# Editing a minibinder against a gas vesicle protein

A phenylalanine sits beside a tryptophan on a helix of the target, a gas vesicle protein from Pseudomonadota, and both helices of a 77-residue minibinder meet its ring. Elsewhere in the site, a short binder strand pairs with a target strand. All structures here are computer models, and every effect on binding is predicted by evaluating them, not measured.

Target sequence: MSTQNAEPAGQPSLPQYVVTAAENDWFLRSLVSMVNSSDTTFGITLNVSGMLISGQLVGGKQYFEGFAATFAGAIQDPSEADSIREGFASHGSVYVNTDGTYKQDMEAPSYVHLKNCRYFHPSGNPIPGNGGVWWRGRIREVGGFALGELSSS

Starting binder: NKPWRWRLGISDKDFKRLVKLMQGLGADLKALIKKYKGDSEEHKELIDMLAYLQGDHRGAVAQYKLNKKWDAEDAAQ

Predicted complex (target, then binder):
């Protein structure tokens, strides 16, 4: 039962997500892992450097595909638009197997992705005022979060 | 003008997935808690993690129910 180079067995080892909980929000990482491996989405609000950032939590595949479509839509030359869209969207392929199903065995995520994201600051209306943006950030830079997004409707 | 509302913005299907995730994490934490001495730092940390998760679970359920109520009210207008 013991490893060849280890002390005799004592208390069981804590899972990695427990060991690293103080470095990253373990629950947020679990939520991000779930959305990275499915089409699941829901509202979330993050505290990042004192800013509230609110939107829909999505997986990385949806993020890269959606960002690519939005970015390419602003480009007039169709050939250039298609090339740029494909370039950005291709980053989403890391989340799926060759048959198009979501990978279920990815390493713990380092990034969190939002769609329809708006920034809220203490003295003003959210930015942008209409619709949101595609947003991504490092999980370790999130100071806290709450389930749910702010909505005016 | 209109008040801001907190919305989970989640389908019924996705809410079931979220609840299943939280229940699974809770079960894992409870199993770990049984394996550690009650005065150890590991036990204290696991207890805190479980309490945090249980609070978020109750909050998510309450928010889901409230959002369903709002949706029903909005549809009736």
């Amino acid at each position: 039962m013991s490893t060849q180079n280890a002390e005799p067995a004592g208390q069981p080892s804590l899972p990695q997500y427990v060991v690293t909980a103080a470095e990253n929000d373990w629950f947020l990482r679990s939520l991000v892992s779930m959305v990275n491996s499915s089409d699941t989405t829901f509202g979330i609000t993050l505290n990042v450097s004192g800013m509230l950032i609110s939107g829909q939590l999505v997986g990385g595949k949806q993020y890269f595909e959606g960002f690519a479509a939005t970015f390419a839509g602003a480009i007039q030359d169709p050939s250039e638009a298609d090339s740029i869209r494909e370039g950005f969207a291709s980053h989403g392929s890391v989340y799926v197997n060759t048959d198009g199903t979501y990978k279920q065995d990815m390493e713990a995520p380092s990034y969190v992705h939002l769609k329809n994201c708006r920034y809220f600051h203490p003295s003003g209306n959210p930015i942008p005022g209409n619709g949101g943006v595609w947003w991504r950030g490092r999980i370790r830079e999130v100071g806290g979060f709450a389930l749910g997004e702010l909505s005016s409707s | 003008n209109k008040p801001w509302r907190w919305r989970l913005g989640i389908s019924d299907k996705d809410f079931k997935r979220l609840v299943k995730l939280m229940q699974g994490l809770g079960a894992d934490l409870k199993a770990l808690i049984k394996k550690y001495k009650g005065d150890s730092e590991e036990h204290k940390e696991l207890i805190d993690m479980l309490a945090y998760l249980q609070g978020d679970h109750r909050g998510a359920v309450a928010q889901y129910k409230l959002n369903k109520k709002w949706d029903a009210e909005d549809a009736a207008q």

Each mutant is made from the working design, the best so far, and compared with it. Edited residues always belong to the binder.

## Asp8 and Ile53

Loop residue Leu8 touches target Phe42 and Leu147 and shares a backbone hydrogen bond with Gly43, while second-helix Leu53 meets target Trp26 and Phe27. How would the binder fare with aspartate in place of Leu8 and isoleucine in place of Leu53?

Likely far worse, so the starting design stays. The mutant cannot be placed reliably on the target. A charge among hydrophobic side chains is a plausible cause, though the edits are not separated.

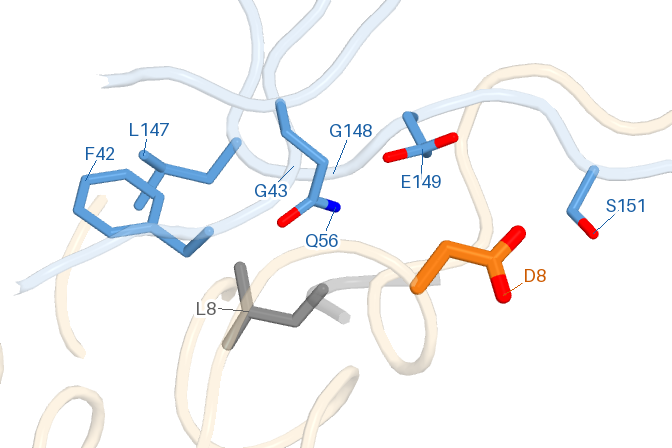
Aspartate in place of Leu8, overlaid on the earlier pose near target Phe42 and Leu147, with the old side chain gray, the new orange and target residues blue. Dashes in these pictures mark polar contacts in a single prediction; the text counts only contacts that most of the models share.

## Tyr6 and Asn49

Strand residue Trp6 covers target Thr45, Ala146 and Gly148 through Leu150, and second-helix Met49 touches target Tyr17, Val18 and Trp26. What is expected of tyrosine in place of Trp6 and asparagine in place of Met49?

Probably unchanged binding, and neither is adopted. Tyr6 retains target Gly148 and Leu150, and Asn49 only Trp26. The contacts do not explain why the smaller footprint costs so little.

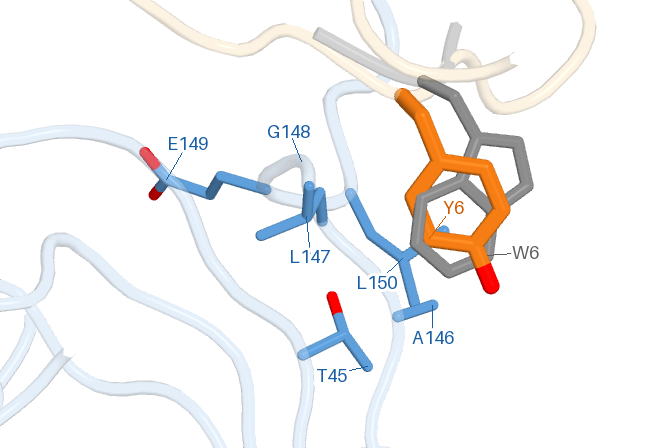
Tyrosine in place of Trp6, near target Thr45, Gly148 and Leu150.

## Leu22 and Ile53

First-helix Met22 rests against target Phe27, and binder Leu53 against target Trp26 and Phe27. What is the likely effect of leucine in place of Met22 and isoleucine in place of Leu53?

A predicted loss in binding, so both are dropped. Each keeps its partners, which leaves the cause unclear. Branched side chains may fit these rings differently.

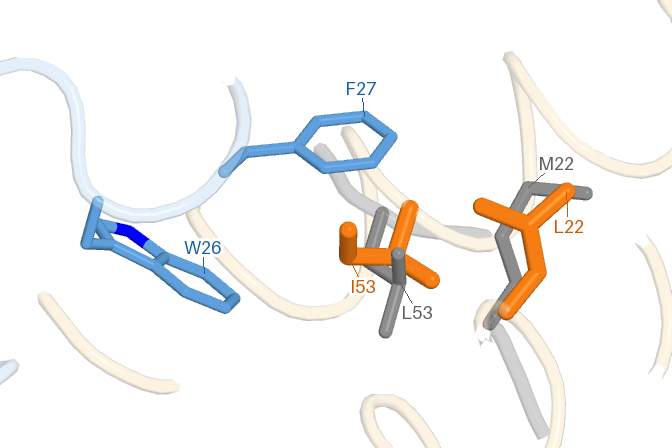
Leucine in place of Met22 and isoleucine in place of Leu53, beside target Trp26 and Phe27.

## Leu10 and Thr14

Loop residue Ile10 touches target Phe42, and first-helix Asp14 hydrogen-bonds to target Thr40 and the Thr41 backbone. Which way, if any, would leucine in place of Ile10 and threonine in place of Asp14 move binding?

Sharply downward, by prediction, and neither is kept. No dependable bound arrangement emerges. Threonine may be unable to reproduce aspartate's backbone bond, although Leu10 could contribute.

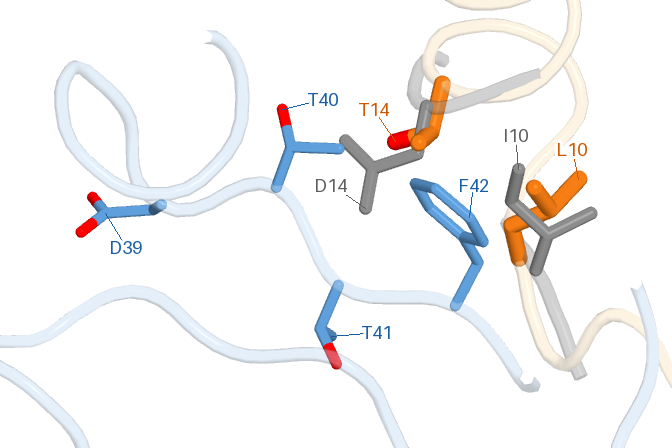
Leucine in place of Ile10 and threonine in place of Asp14, beside target Asp39 through Phe42.

## Asn8 and Pro18

Binder Leu8 and first-helix Leu18 both lean on target Phe42, with Leu8 also reaching target Gly43 and Leu147. Were the binder to carry asparagine in place of Leu8 and proline in place of Leu18, how would it fare?

Likely much worse, and the working design stands. The models settle on no trustworthy placement. Asparagine presumably gives up hydrophobic contact, while proline, lacking a backbone amide hydrogen, may disrupt the helix.

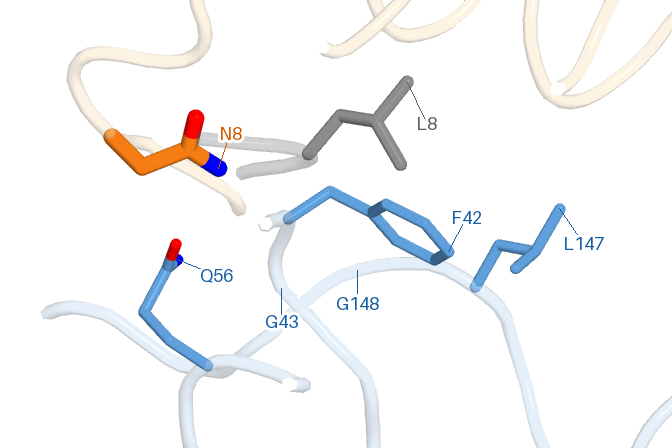
Asparagine in place of Leu8, overlaid on the earlier pose near target Phe42, Gly43 and Leu147.

## Phe21

Leu21, in the first helix, lies against target Leu31 and Met34. What outcome is expected from phenylalanine in place of Leu21?

Improved binding is predicted, and this becomes the working design. The ring keeps both partners and adds target Ser30, probably covering that helix face more fully. Binder Gly9 gains a hydrogen bond to target Gln56, while binder Asp14 loses its bond to target Thr40 and binder Glu42 leaves target Leu14.

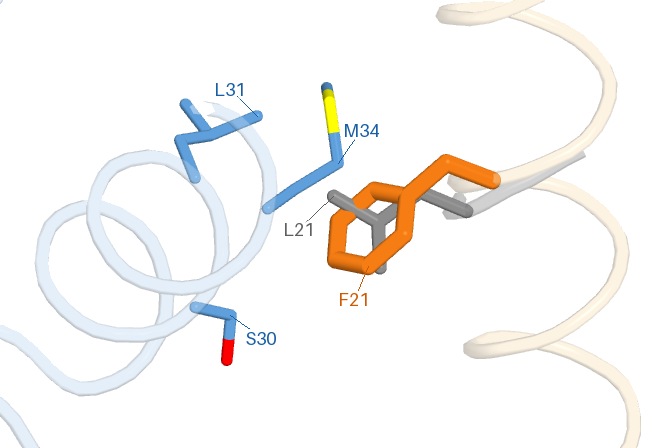
Phenylalanine in place of Leu21, against target Ser30, Leu31 and Met34.

## Leu49 and Ile52

In the second helix, Met49 spans target Tyr17, Val18 and Trp26, and Tyr52 touches target Phe27. What would leucine in place of Met49 and isoleucine in place of Tyr52 likely do?

Weaken predicted binding, so neither stays. Leu49 misses target Tyr17, and Ile52 makes no lasting contact. Since the Asn49 mutant loses Tyr17 without evident cost, suspicion falls more on removing the binder's ring at 52.

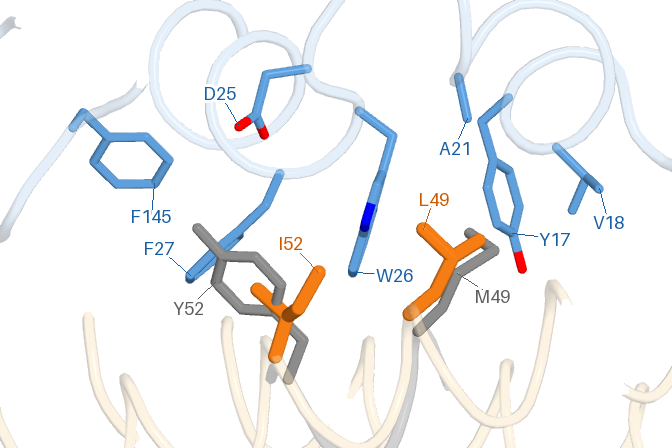
Leucine in place of Met49 and isoleucine in place of Tyr52, near target Tyr17, Trp26 and Phe27.

## Tyr4 and Tyr15

Loop residue Trp4 touches target Phe120, Pro126 and Leu150 through Ser152, whereas first-helix Phe15 has no consistent target partner. In what direction, if any, would tyrosine in place of each move binding?

Upward in the prediction, and both join the working design. Tyr4 gives up target Pro126 but hydrogen-bonds to Arg118, and binder Arg7 gains contact with target Ser151. Tyr15 stays off the interface. A ring bearing a hydroxyl may suit this partly polar patch, though an indirect contribution from Tyr15 is possible.

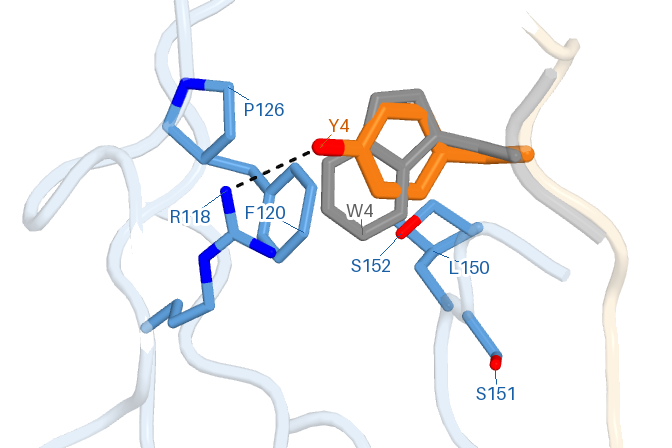
Tyrosine in place of Trp4, near target Arg118, Phe120 and Leu150.

## Tyr14 and Ile25

Binder Asp14 touches target Thr40 and bonds to the Thr41 backbone, while first-helix Leu25 meets target Tyr17 and Phe27. How would a binder with tyrosine in place of Asp14 and isoleucine in place of Leu25 fare?

Likely far worse, so both are discarded. Tyr14 hydrogen-bonds to target Asp39 and touches Asp39 through Thr41, but loses the Thr41 bond. Ile25 trades target Tyr17 for Trp26. The lost bond or isoleucine's poorer fit in a helix may outweigh the new contacts.

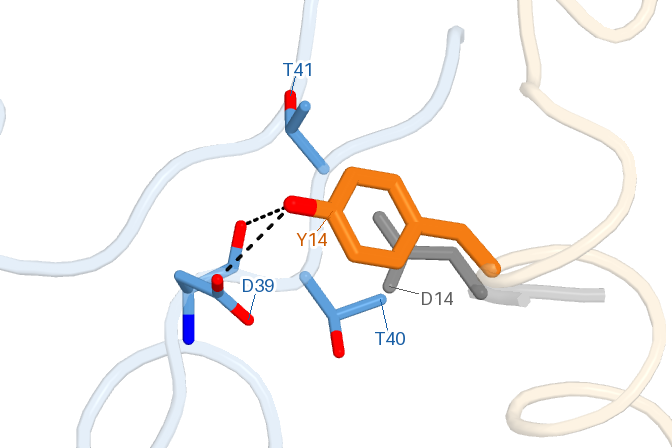
Tyrosine in place of Asp14, beside target Asp39, Thr40 and Thr41.

## Leu42 and Glu56

Along the second helix, Glu42 has no regular target contact and Asp56 touches target Phe27. What is expected of leucine in place of Glu42 and glutamate in place of Asp56?

Better predicted binding, and both are carried forward. Leu42 reaches target Leu14, and Glu56 keeps Phe27. Binder Leu29 switches from target Trp26 to Tyr17, and binder Lys35 and Tyr36 lose interactions with target Pro12. Pairing two leucines plausibly helps, but neither edit is tested alone.

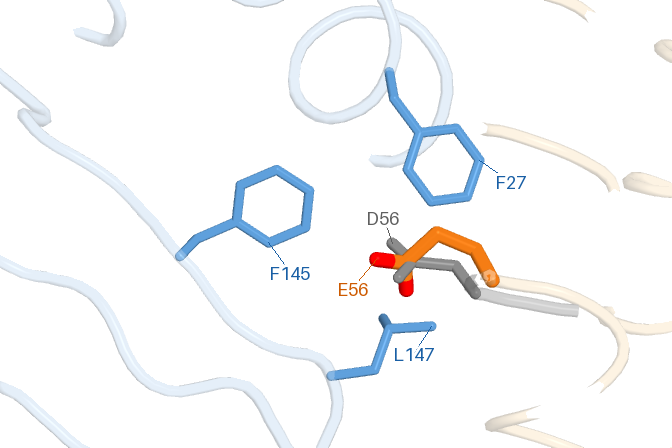
Glutamate in place of Asp56, near target Phe27, Phe145 and Leu147.

## Tyr7 and Gln14

Strand residue Arg7 pairs with the backbone of target Glu149 and touches Ser151, while binder Asp14 holds target Thr40 and Thr41. What is the likely effect of tyrosine in place of Arg7 and glutamine in place of Asp14?

A loss in modelled binding, so neither is retained. Tyr7 preserves arginine's contacts, but Gln14 only grazes the target loop, and binder Gly9 loses its backbone bond to target Gly43. Glutamine may be too long to anchor here.

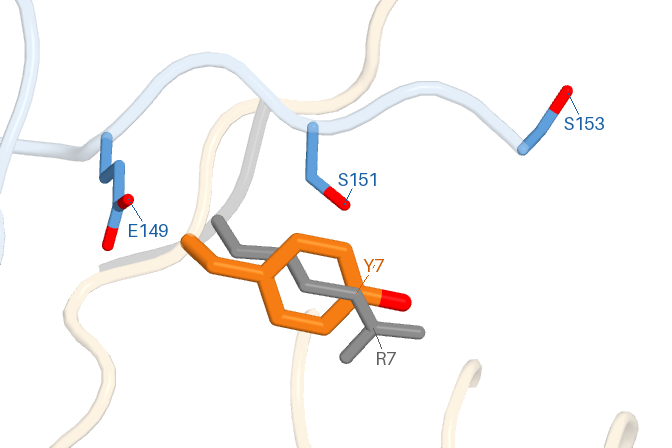
Tyrosine in place of Arg7, near target Glu149, Ser151 and Ser153.

## Tyr7 and Ile29

Binder Arg7 lies along target Glu149 and Ser151, and first-helix Leu29 touches target Tyr17. Where, if anywhere, would tyrosine in place of Arg7 and isoleucine in place of Leu29 move binding?

Steeply downward, as computed, and the working design holds. The binder shifts: Tyr7 pairs with target Ser151 instead of Glu149, binder Trp6 takes over target Phe120 from binder Tyr4, and Ile29 meets target Trp26. The slipped strand probably matters, but Tyr7 pairs normally in the previous mutant, so it may not be the sole cause.

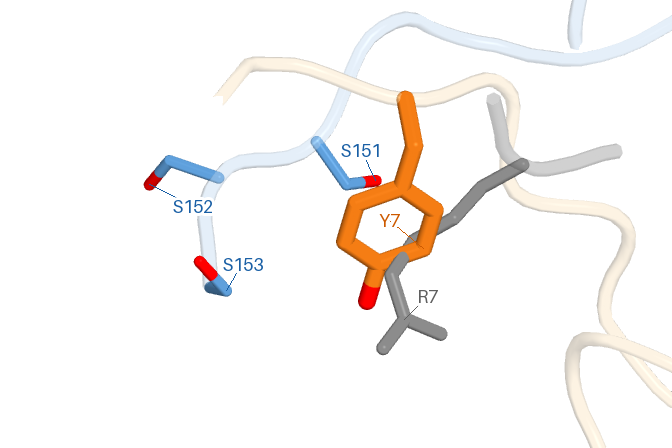
Tyrosine in place of Arg7 near target Ser151 through Ser153, with the old binder overlaid on the new pose.

## Lys42 and Lys52

Binder Leu42 touches target Leu14, and binder Tyr52 now lies against target Trp26 and Phe27. How would the design fare with lysine in place of both?

Likely worse, and the lysines are dropped. Lys42 merely brushes target Leu14, Lys52 keeps only Trp26, and binder Leu29 moves from target Tyr17 to Trp26. Flexible, charged side chains seem a poor match for these hydrophobic surfaces.

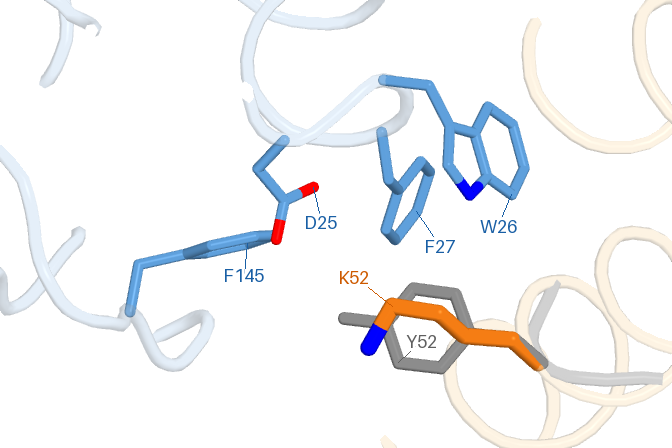
Lysine in place of Tyr52, near target Asp25, Trp26 and Phe27.

## Leu10 and Phe22

Binder Ile10 touches target Phe42, and binder Met22 touches target Phe27. What should be expected from leucine in place of Ile10 and phenylalanine in place of Met22?

Diminished binding is predicted, so both are set aside. Each keeps its partner, but binder Trp6 loses its hold on target Leu147, and binder Gly9 its backbone bond to target Gly43. Altered side-chain shapes may be nudging the binder's loop and strand.

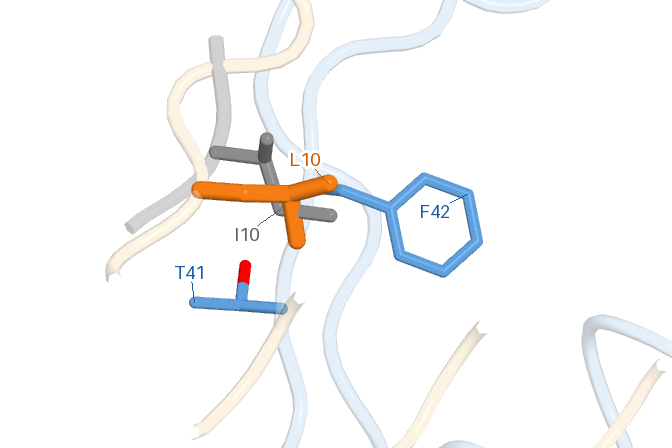
Leucine in place of Ile10, beside target Thr41 and Phe42.

## Arg4 and His29

Binder Tyr4 now sits among target Phe120, Pro126 and Leu150 through Ser152, and binder Leu29 touches target Tyr17. What would arginine in place of Tyr4 and histidine in place of Leu29 likely bring?

A predicted loss in binding, and neither is kept. His29 adds a hydrogen bond to target Tyr17, but Arg4 only skims Leu150, and binder Arg7 leaves target Ser151. Vacating the patch at position 4 probably costs more than the bond returns.

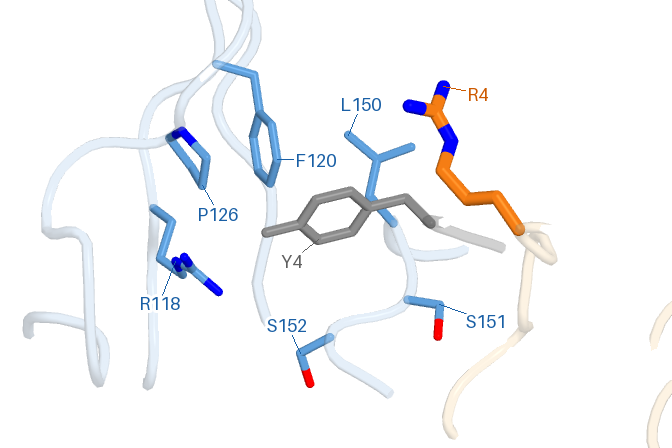
Arginine in place of Tyr4, near target Arg118, Phe120 and Leu150.

## Tyr17 and Phe49

The binder's first-helix Arg17 scarcely reaches target Asp39 and Thr40, while its Met49 touches target Tyr17, Val18 and Trp26. Which way, if any, would tyrosine in place of Arg17 and phenylalanine in place of Met49 move binding?

Downward, by prediction, leaving the working design intact. The new tyrosine meets target Met34 and Thr40, and Phe49 keeps Val18 and Trp26. However, target Tyr17 loses binder positions 25, 29 and 49, and target Leu14 loses binder Leu42. The bulkier Phe49 may push its neighbors away.

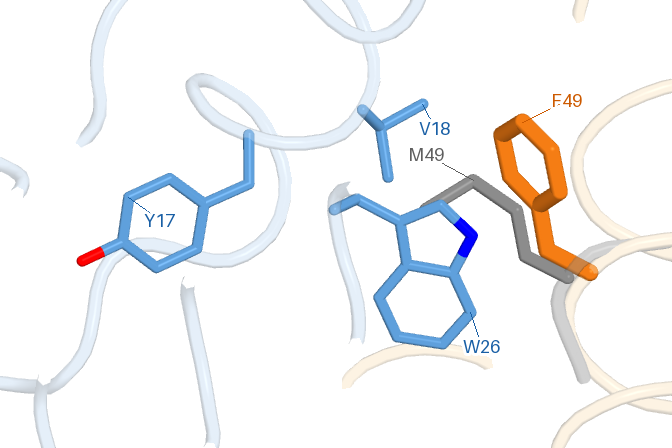
Phenylalanine in place of Met49, near target Tyr17, Val18 and Trp26.

## Tyr21 and Gln32

In the first helix, Phe21 covers target Ser30, Leu31 and Met34, and Leu32 touches target Pro15. How would the binder fare with tyrosine in place of Phe21 and glutamine in place of Leu32?

Likely on par with the working design, which is retained. Tyr21 hydrogen-bonds to the backbone of target Ser30 but leaves Leu31, Gln32 finds no stable partner, and binder Leu46 and Met49 lose target Val18. Gains and losses may roughly cancel.

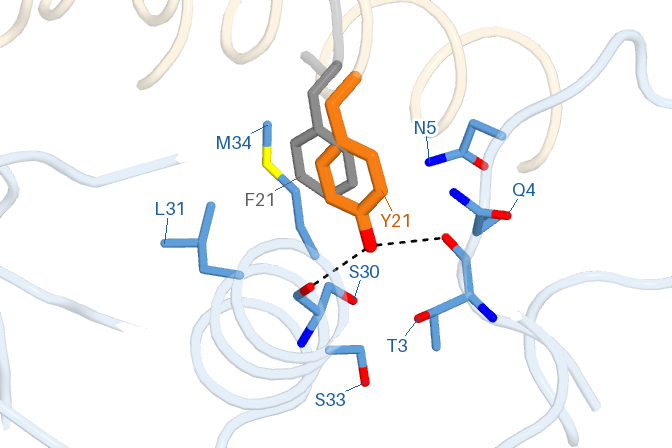
Tyrosine in place of Phe21, near target Ser30, Leu31 and Met34.

## What this target wants from a binder

The best design carries Tyr4, Tyr15, Phe21, Leu42 and Glu56. It is predicted to bind far better than the start, with a confidently modelled interface.

Final binder: NKPYRWRLGISDKDYKRLVKFMQGLGADLKALIKKYKGDSELHKELIDMLAYLQGEHRGAVAQYKLNKKWDAEDAAQ

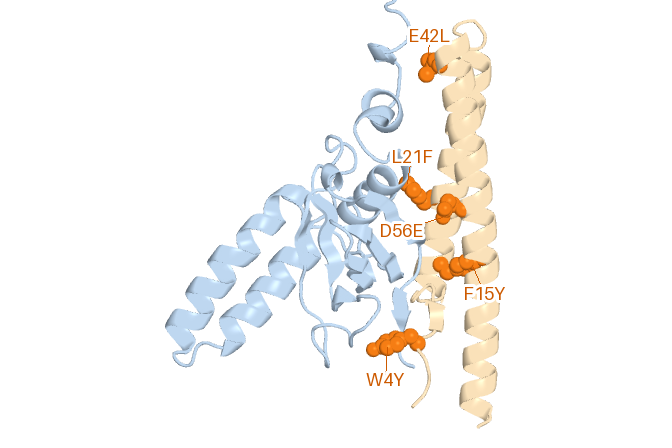
The final complex, with the target pale blue, the binder pale orange and side chains that differ from the start as orange spheres.

The predictions favor a binder strand whose Arg5 and Arg7 backbones pair with target Ser151 and Glu149, with aromatic rings at binder positions 4 and 6. Tyrosine appears to suit position 4, although its bond to target Arg118 is absent from the final model. They also favor hydrophobic binder Leu8, Ile10 and Leu18 around target Phe42 and Leu147, and a short aspartate at binder position 14 for the target's Thr41 backbone.

On the helices, the clearest preference is phenylalanine at binder position 21, the only gain traced to a single edit. Binder Met22, Leu25, Met49, Tyr52, Leu53 and Glu56 form a largely hydrophobic wall around target Trp26 and Phe27, and binder Leu42 extends it to target Leu14.

The predictions disfavor polar side chains at binder position 8, replacing Asp14, proline at 18, positive charges at 4, 42 or 52, and isoleucine at helical positions 25, 29, 52 or 53. Each of these cautions rests on paired edits, so the blame placed on any one residue remains an inference.